Q: The target is the bacterial small ribosomal subunit protein uS4: MNPKNKIPRFKLQRRLMVELPGLGKAGALDRKPYPPGQHGQRRIKYSEHRLQLEEKQKIRIHYGLREEQLIRLVKKAKKSDSRWCHALINSLEKRLDNIIFRGGFAQSIASANQLISHGKILINGKKVTIRSYTVKQRDLVSLKASALQNQAYLFAKHSPRLPLPDWLTKTESDTEATLRINAEPAFDAVPFALDESLVTSYYSKT

The starting design is a 72-residue minibinder: GLSLEEQLDAAEDAFDAAYRANSPDTIEAAFRVLDVQSALYGPPPDDKLKKRYTKAIDDMIDNLFADDDDDQ

In silico complex, binder last:
């Protein structure tokens, strides 16, 4: 039986003891900075498997990925001769939905995807509706002119969820909103605490 | 106090109840089973023993993203 009830986003972040900006609204840990449930009744230390499993969930939740999607990206990254977890993060940070989010055009990955799926995003002047499109350094990402009055965009413009990362260049005015990658995002571009070794260990058999 | 085997039985029962109720508590219940399995059987636990609970956690989190995904 598949679960049908969606998990409250604040409860999920509290369970993981981390704010995951891709979910949007800040403050998940402000009032109850501990996991939900009864902490003082746990008699058994957290297993190594639990720590690994929790760590990789941070990635999925932040970037908005199903496990099947993450596994495909891990397999692709493992074909690299470099530290594959770094390649994984590089590819995730370059996703169109993430670029829109990190560039301050949307306050969450979900809001970024709404802009993309509704045809509001152009790559080099051409509409792209695929959230997982890998943005390249030669790509110019722009909002369609009609989207410059979009309320989700205007909220993000006024109150961005995260500061603009140094590897993105933004041009923004009343008549234009564009983004361009100016450097490859490194592992430390990920905007939340992530333990590379736990992720690598979890997917060691993948 | 309960033996580790009794703790595992109790944890599995709690998981089954939460899972059948389609409760968000399913995630912590599944993690509890995984922790007790590791304490009882030692690391690394058998993949078959943990698969049901790992899948339940993954499925509960996947549900946040059950919409128009263009990655297919």
């Amino acid at each position: 039986m598949n679960p049908k009830n969606k998990i409250p986003r604040f409860k999920l972040q509290r369970r993981l003891m981390v704010e995951l900006p891709g979910l949007g609204k800040a403050g998940a840990l402000d009032r109850k900075p501990y996991p939900p449930g009864q902490h003082g009744q746990r008699r058994i230390k957290y297993s190594e498997h639990r720590l690994q499993l929790e760590e990789k969930q941070k990635i999925r939740i932040h970037y908005g990925l199903r496990e099947e999607q993450l596994i495909r990206l891990v397999k692709k990254a493992k074909k690299s001769d470099s530290r594959w977890c770094h390649a994984l993060i590089n590819s995730l940070e370059k996703r169109l939905d993430n670029i829109i989010f990190r560039g301050g055009f949307a306050q969450s990955i979900a809001s970024a995807n709404q802009l993309i799926s509704h045809g509001k995003i152009l790559i080099n002047g051409k509409k792209v509706t695929i959230r997982s499109y890998t943005v390249k350094q030669r790509d110019l990402v722009s909002l369609k002119a009609s989207a410059l009055q979009n309320q989700a965009y205007l909220f993000a413009k006024h109150s961005p969820r995260l500061p603009l990362p140094d590897w993105l260049t933004k041009t923004e005015s009343d008549t234009e909103a564009t983004l361009r990658i100016n450097a490859e995002p490194a592992f430390d571009a990920v905007p939340f605490a992530l333990d590379e070794s736990l992720v690598t260990s979890y997917y060691s058999k993948t | 106090g309960l033996s580790l085997e009794e703790q595992l039985d109790a944890a599995e029962d709690a998981f089954d109840a939460a899972y059948r109720a389609n409760s968000p508590d399913t995630i912590e219940a599944a993690f509890r089973v995984l922790d007790v399995q590791s304490a009882l059987y030692g690391p690394p636990p058998d993949d078959k023993l943990k698969k049901r609970y790992t899948k339940a956690i993954d499925d509960m989190i996947d549900n946040l993203f059950a919409d128009d995904d263009d990655d297919q």

Where do they meet?

A: The binder's second and third helices lie against a helical stretch of the target, roughly H49 to E67, and neighbouring loops. The site mixes basic residues (R50, K56, R60, R66) with hydrophobic ones (I7, L53, I61). Every structure and outcome here is a computed prediction, with no experimental measurement behind it.

Q: What happens with binder edits V36->M and D47->G?

A: The modelled interaction gets weaker. V36 rests against target I44, which methionine only grazes. Position 47 has no lasting contact either way, though glycine may loosen its helix. The starting design remains the current lead.

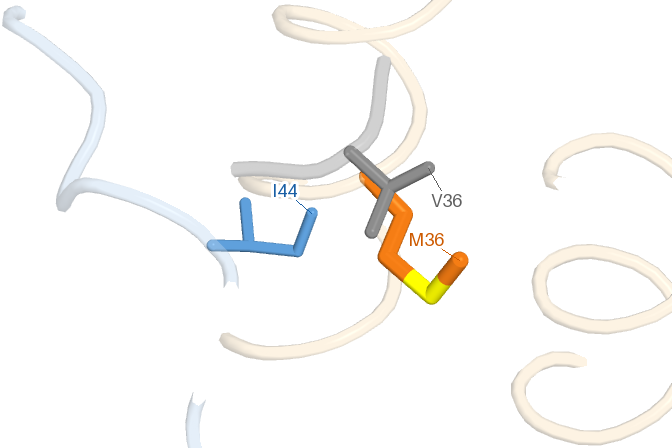
V36->M beside target I44, with the old side chain gray, the new one orange and target residues blue. Throughout, dashed lines are the polar contacts of just the one model drawn; the text counts only contacts that most of the models share.

Q: What about T54->Y with F65->S?

A: The modelled interaction gets much weaker, with no reliable placement of the binder. T54 hydrogen-bonds to target H49 and touches L53, while F65 covers target R60, I61, G64 and L65. Tyrosine may crowd the first spot, and serine offers little hydrophobic surface for the second.

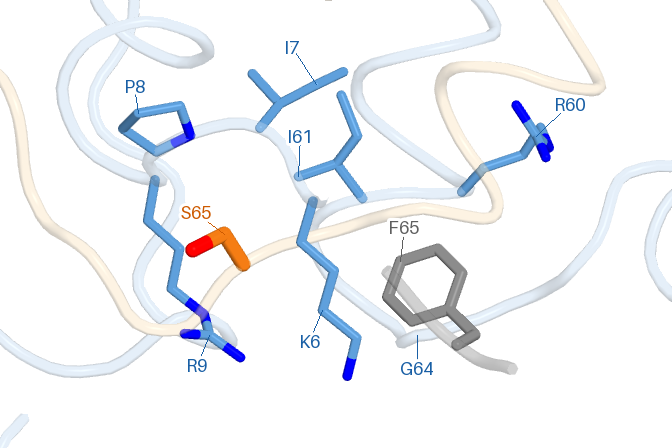
F65->S, laid onto the earlier design's pose, near target R60, I61 and G64.

Q: And L2->I with D62->K?

A: Again the modelled interaction is far weaker, and the binding mode uncertain. L2 makes no stable contact, but D62 forms a salt bridge with target R60, touches R66 and hydrogen-bonds to E67's backbone. Lysine plausibly brings repulsion from those arginines.

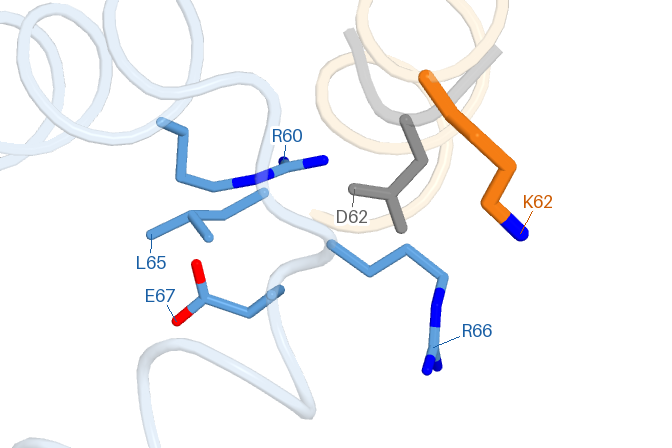
D62->K with target R60, R66 and E67.

Q: How do E28->M and D58->T fare?

A: They weaken the modelled interaction greatly, leaving no trustworthy pose. E28 pairs with target R50, and D58 with target K56 and R60. Neither replacement can form salt bridges, but their separate costs are unknown.

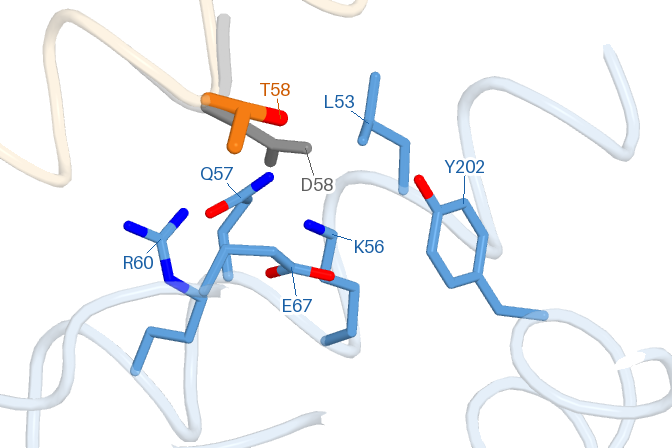
D58->T with target K56, Q57, R60 and E67.

Q: What do F31->I and L64->D do?

A: The modelled interaction becomes much weaker, with no settled arrangement. F31 lies across target R50, L53 and E54, a surface that branched isoleucine may cover poorly. L64 only brushes target K6, I7 and L12, but aspartate would put charge beside hydrophobic groups.

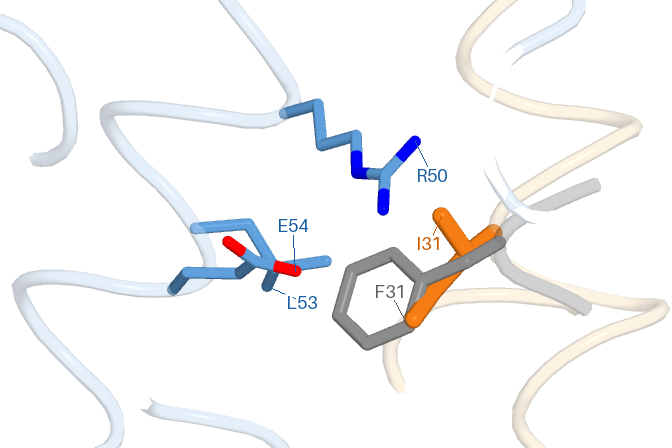
F31->I with target R50, L53 and E54.

Q: Suppose the edits are R32->K and D58->R?

A: The modelled interaction is far weaker, and the binder's position unresolved. Lysine keeps the positive charge that R32 holds near target R43. The charge reversal at 58, facing target K56 and R60, seems the likelier cause.

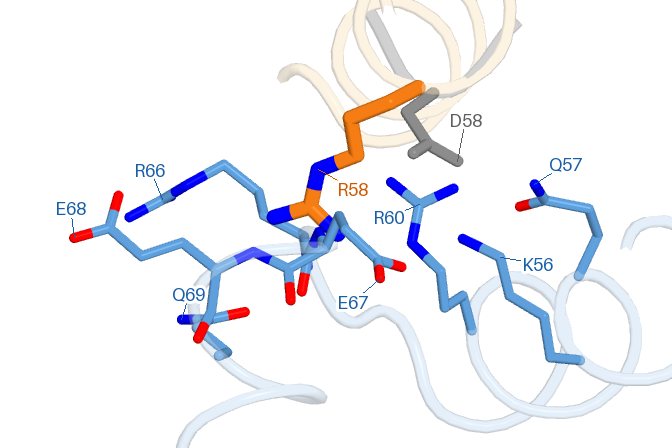
D58->R, laid onto the earlier design's pose, near target K56, R60 and E67.

Q: What comes of I27->T and T54->M?

A: A weaker modelled interaction. The binder shifts, and position 27 trades target I7 for E54. Methionine at 54 loses the hydrogen bond to target H49 and scarcely reaches L53. Either loss could matter.

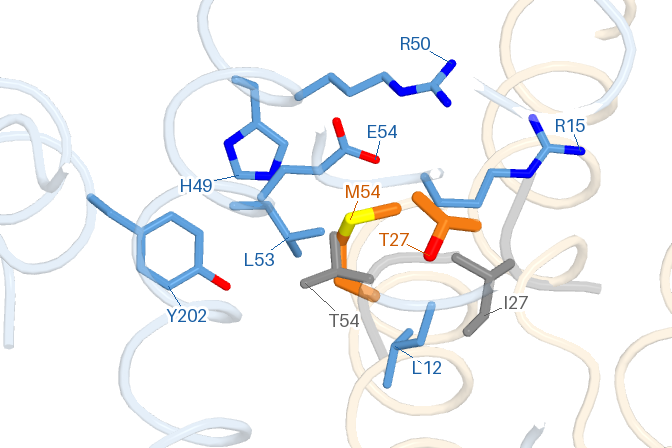
I27->T and T54->M with target H49, L53 and E54.

Q: How about P43->E with D58->N?

A: The modelled interaction gets stronger, and this variant becomes the current lead. Where proline had no steady contact, E43 hydrogen-bonds to the backbone of target E48. N58 gives up the salt bridges but hydrogen-bonds to target K56 and Q57. Being neutral, it may also sit more comfortably against the target's acidic E67. The credit can't be divided.

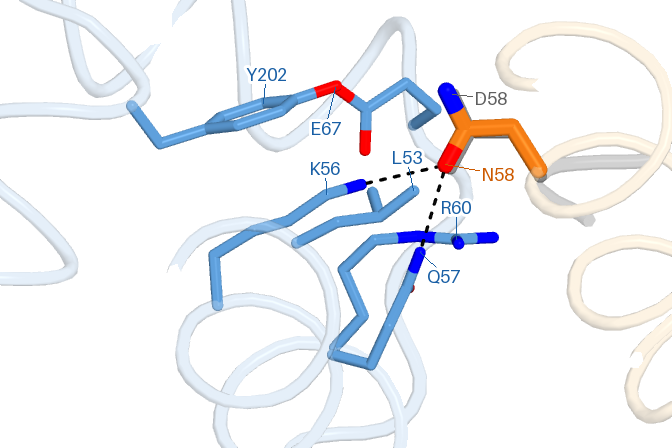
D58->N with target K56, Q57, R60 and E67.

Q: What do F31->Y and N63->Q do to that design?

A: They make the modelled interaction stronger, and both carry into the current lead. Tyrosine keeps the ring against target R50, L53 and E54, while Q63 lightly touches target N5 and K6. Elsewhere, binder N58 gains a backbone hydrogen bond to target R60, and binder D70 pairs with target R66, though other contacts go. The edited residues' own contacts don't explain the gain.

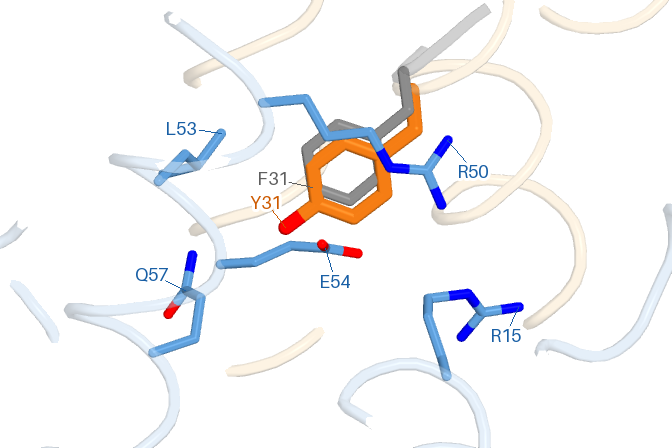
F31->Y with target R50, L53 and E54.

Q: And Y31->F together with D62->F?

A: The modelled interaction gets much weaker. Phenylalanine at 31 keeps the same partners and was tolerated earlier, so suspicion falls on 62. As the binder shifts, F62 meets target L12 and I61, and the salt bridge to R60 and hydrogen bond to E67 disappear.

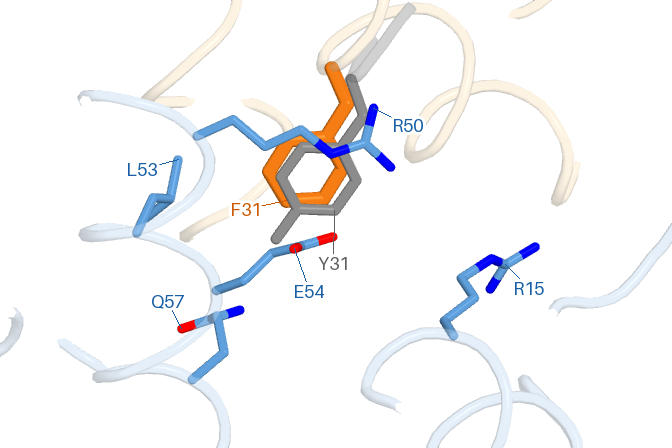
Y31->F with target R50, L53 and E54.

Q: What follows from A10->L and P45->L?

A: A stronger modelled interaction, so both edits join the current lead. The contacts offer no clear reason: position 10 has no steady target partner, and L45 only skims target S47 and H49, whereas proline sat against H49. Binder L4 now reaches target I44 and binder A39 leaves it, perhaps reflecting a small rearrangement.

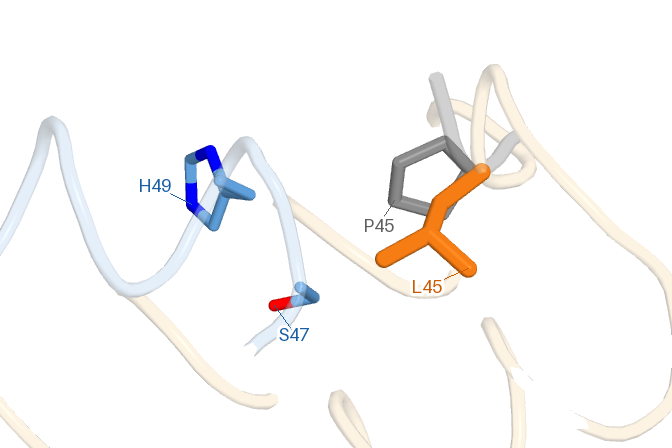
P45->L with target S47 and H49.

Q: What about S38->G with F65->L?

A: The modelled interaction gets weaker. Glycine loses serine's contact with target S47 and may destabilise the helix. The binder moves, and leucine makes only glancing contact around target I61, where phenylalanine fitted closely.

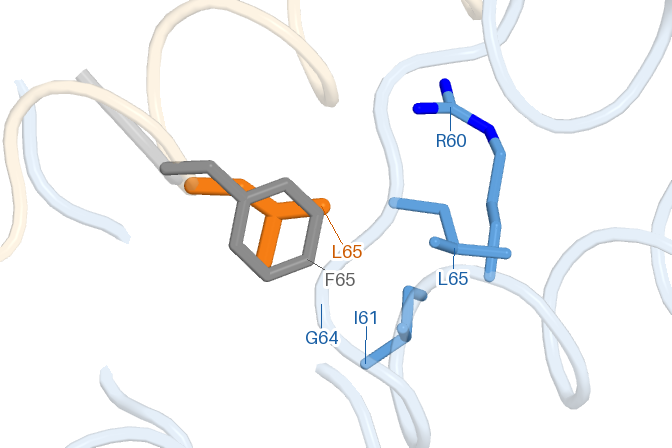
F65->L with target R60, I61, G64 and L65.

Q: And F65->L paired with A30->G?

A: The modelled interaction stays about the same, and the current lead is kept. Position 30 has no regular target contact. In a shifted pose, leucine holds target I61 but not G64 or L65. Leucine can therefore serve at 65, which suggests that S38->G contributed to the previous loss.

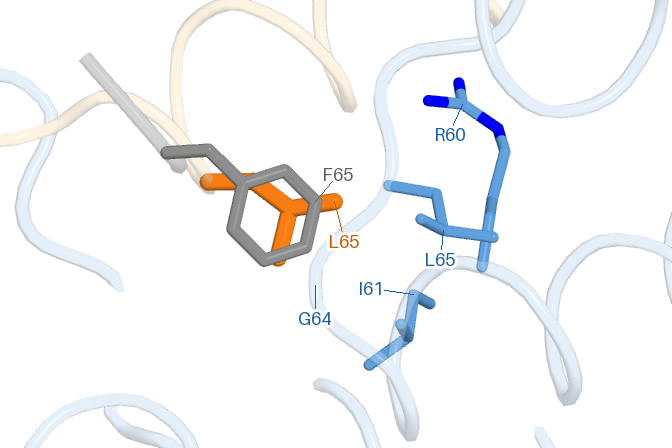
F65->L, from the variant with A30->G, near target I61, G64 and L65.

Q: How does Y31->R with E43->P turn out?

A: The modelled interaction is much weaker. Arginine gains a salt bridge to target E54, but loses L53 and brings positive charge beside R50. Proline gives up the hydrogen bond to target E48's backbone. Both changes plausibly hurt.

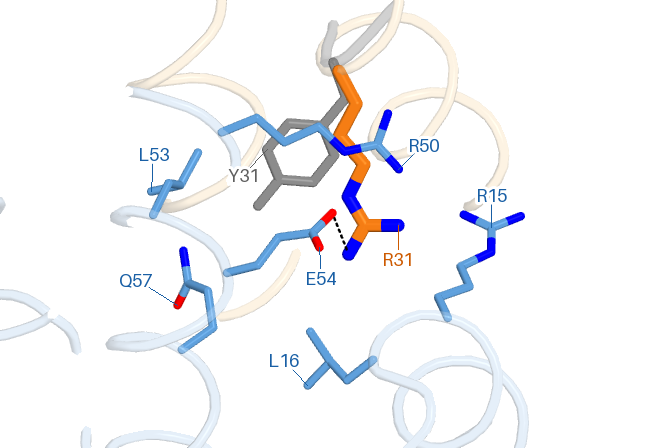
Y31->R with target R50, L53 and E54.

Q: And T54->L with N58->S?

A: The modelled interaction weakens sharply, and no dependable pose emerges. Leucine cannot reproduce threonine's hydrogen bond to target H49, and serine may be too short to bridge target K56 and Q57 as asparagine does.

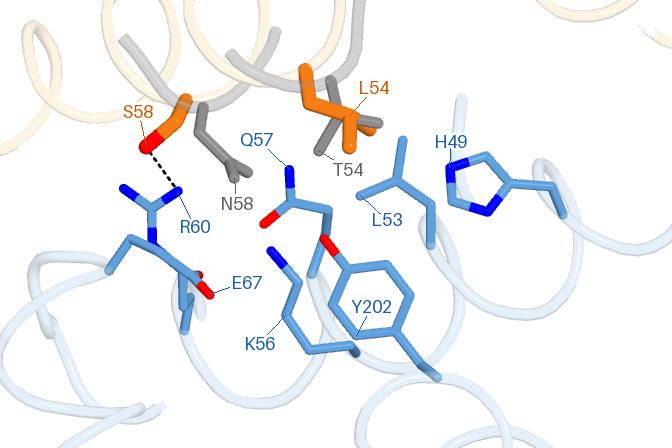
T54->L and N58->S with target H49, L53, K56 and Q57.

Q: Which design is best overall?

A: The one carrying A10->L, F31->Y, P43->E, P45->L, D58->N and N63->Q. Its modelled interaction is much stronger than the starting design's, and its interface is confidently predicted.

Its sequence is: GLSLEEQLDLAEDAFDAAYRANSPDTIEAAYRVLDVQSALYGEPLDDKLKKRYTKAINDMIDQLFADDDDDQ

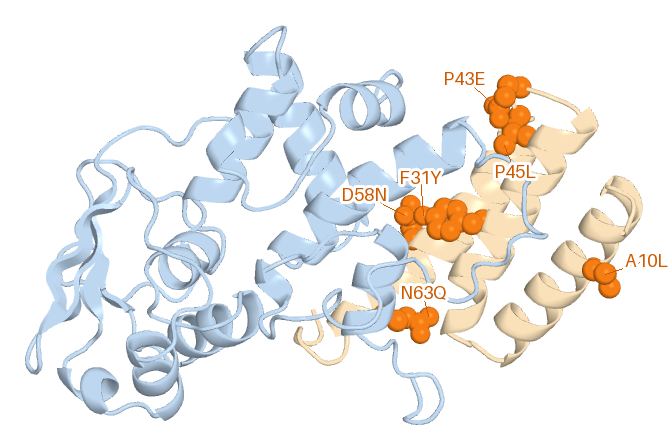
The final complex, with the target pale blue, the binder pale orange and side chains that differ from the start as orange spheres.

Q: So what does this target want from a binder?

A: The predictions favor an aromatic ring at binder position 31, over target L53, and hydrophobic residues at binder 61, 64 and 65, against target I61 and I7. Around these, they favor acids at binder 28 and 35 facing target R50, and at 62 facing target R60.

The preferred polar contacts come from binder T54 to target H49, binder N58 to target K56 and Q57, and binder E43 to target E48's backbone, with binder S38 resting on target S47. Aspartate also works at 58, whereas variants with threonine or serine there do poorly.

The predictions argue against positive charge at binder 31, 58 or 62, bulky replacements at 54 or 62, and polar substitutions at 64 or 65. Since every variant combines two edits, these preferences for single positions remain inferences.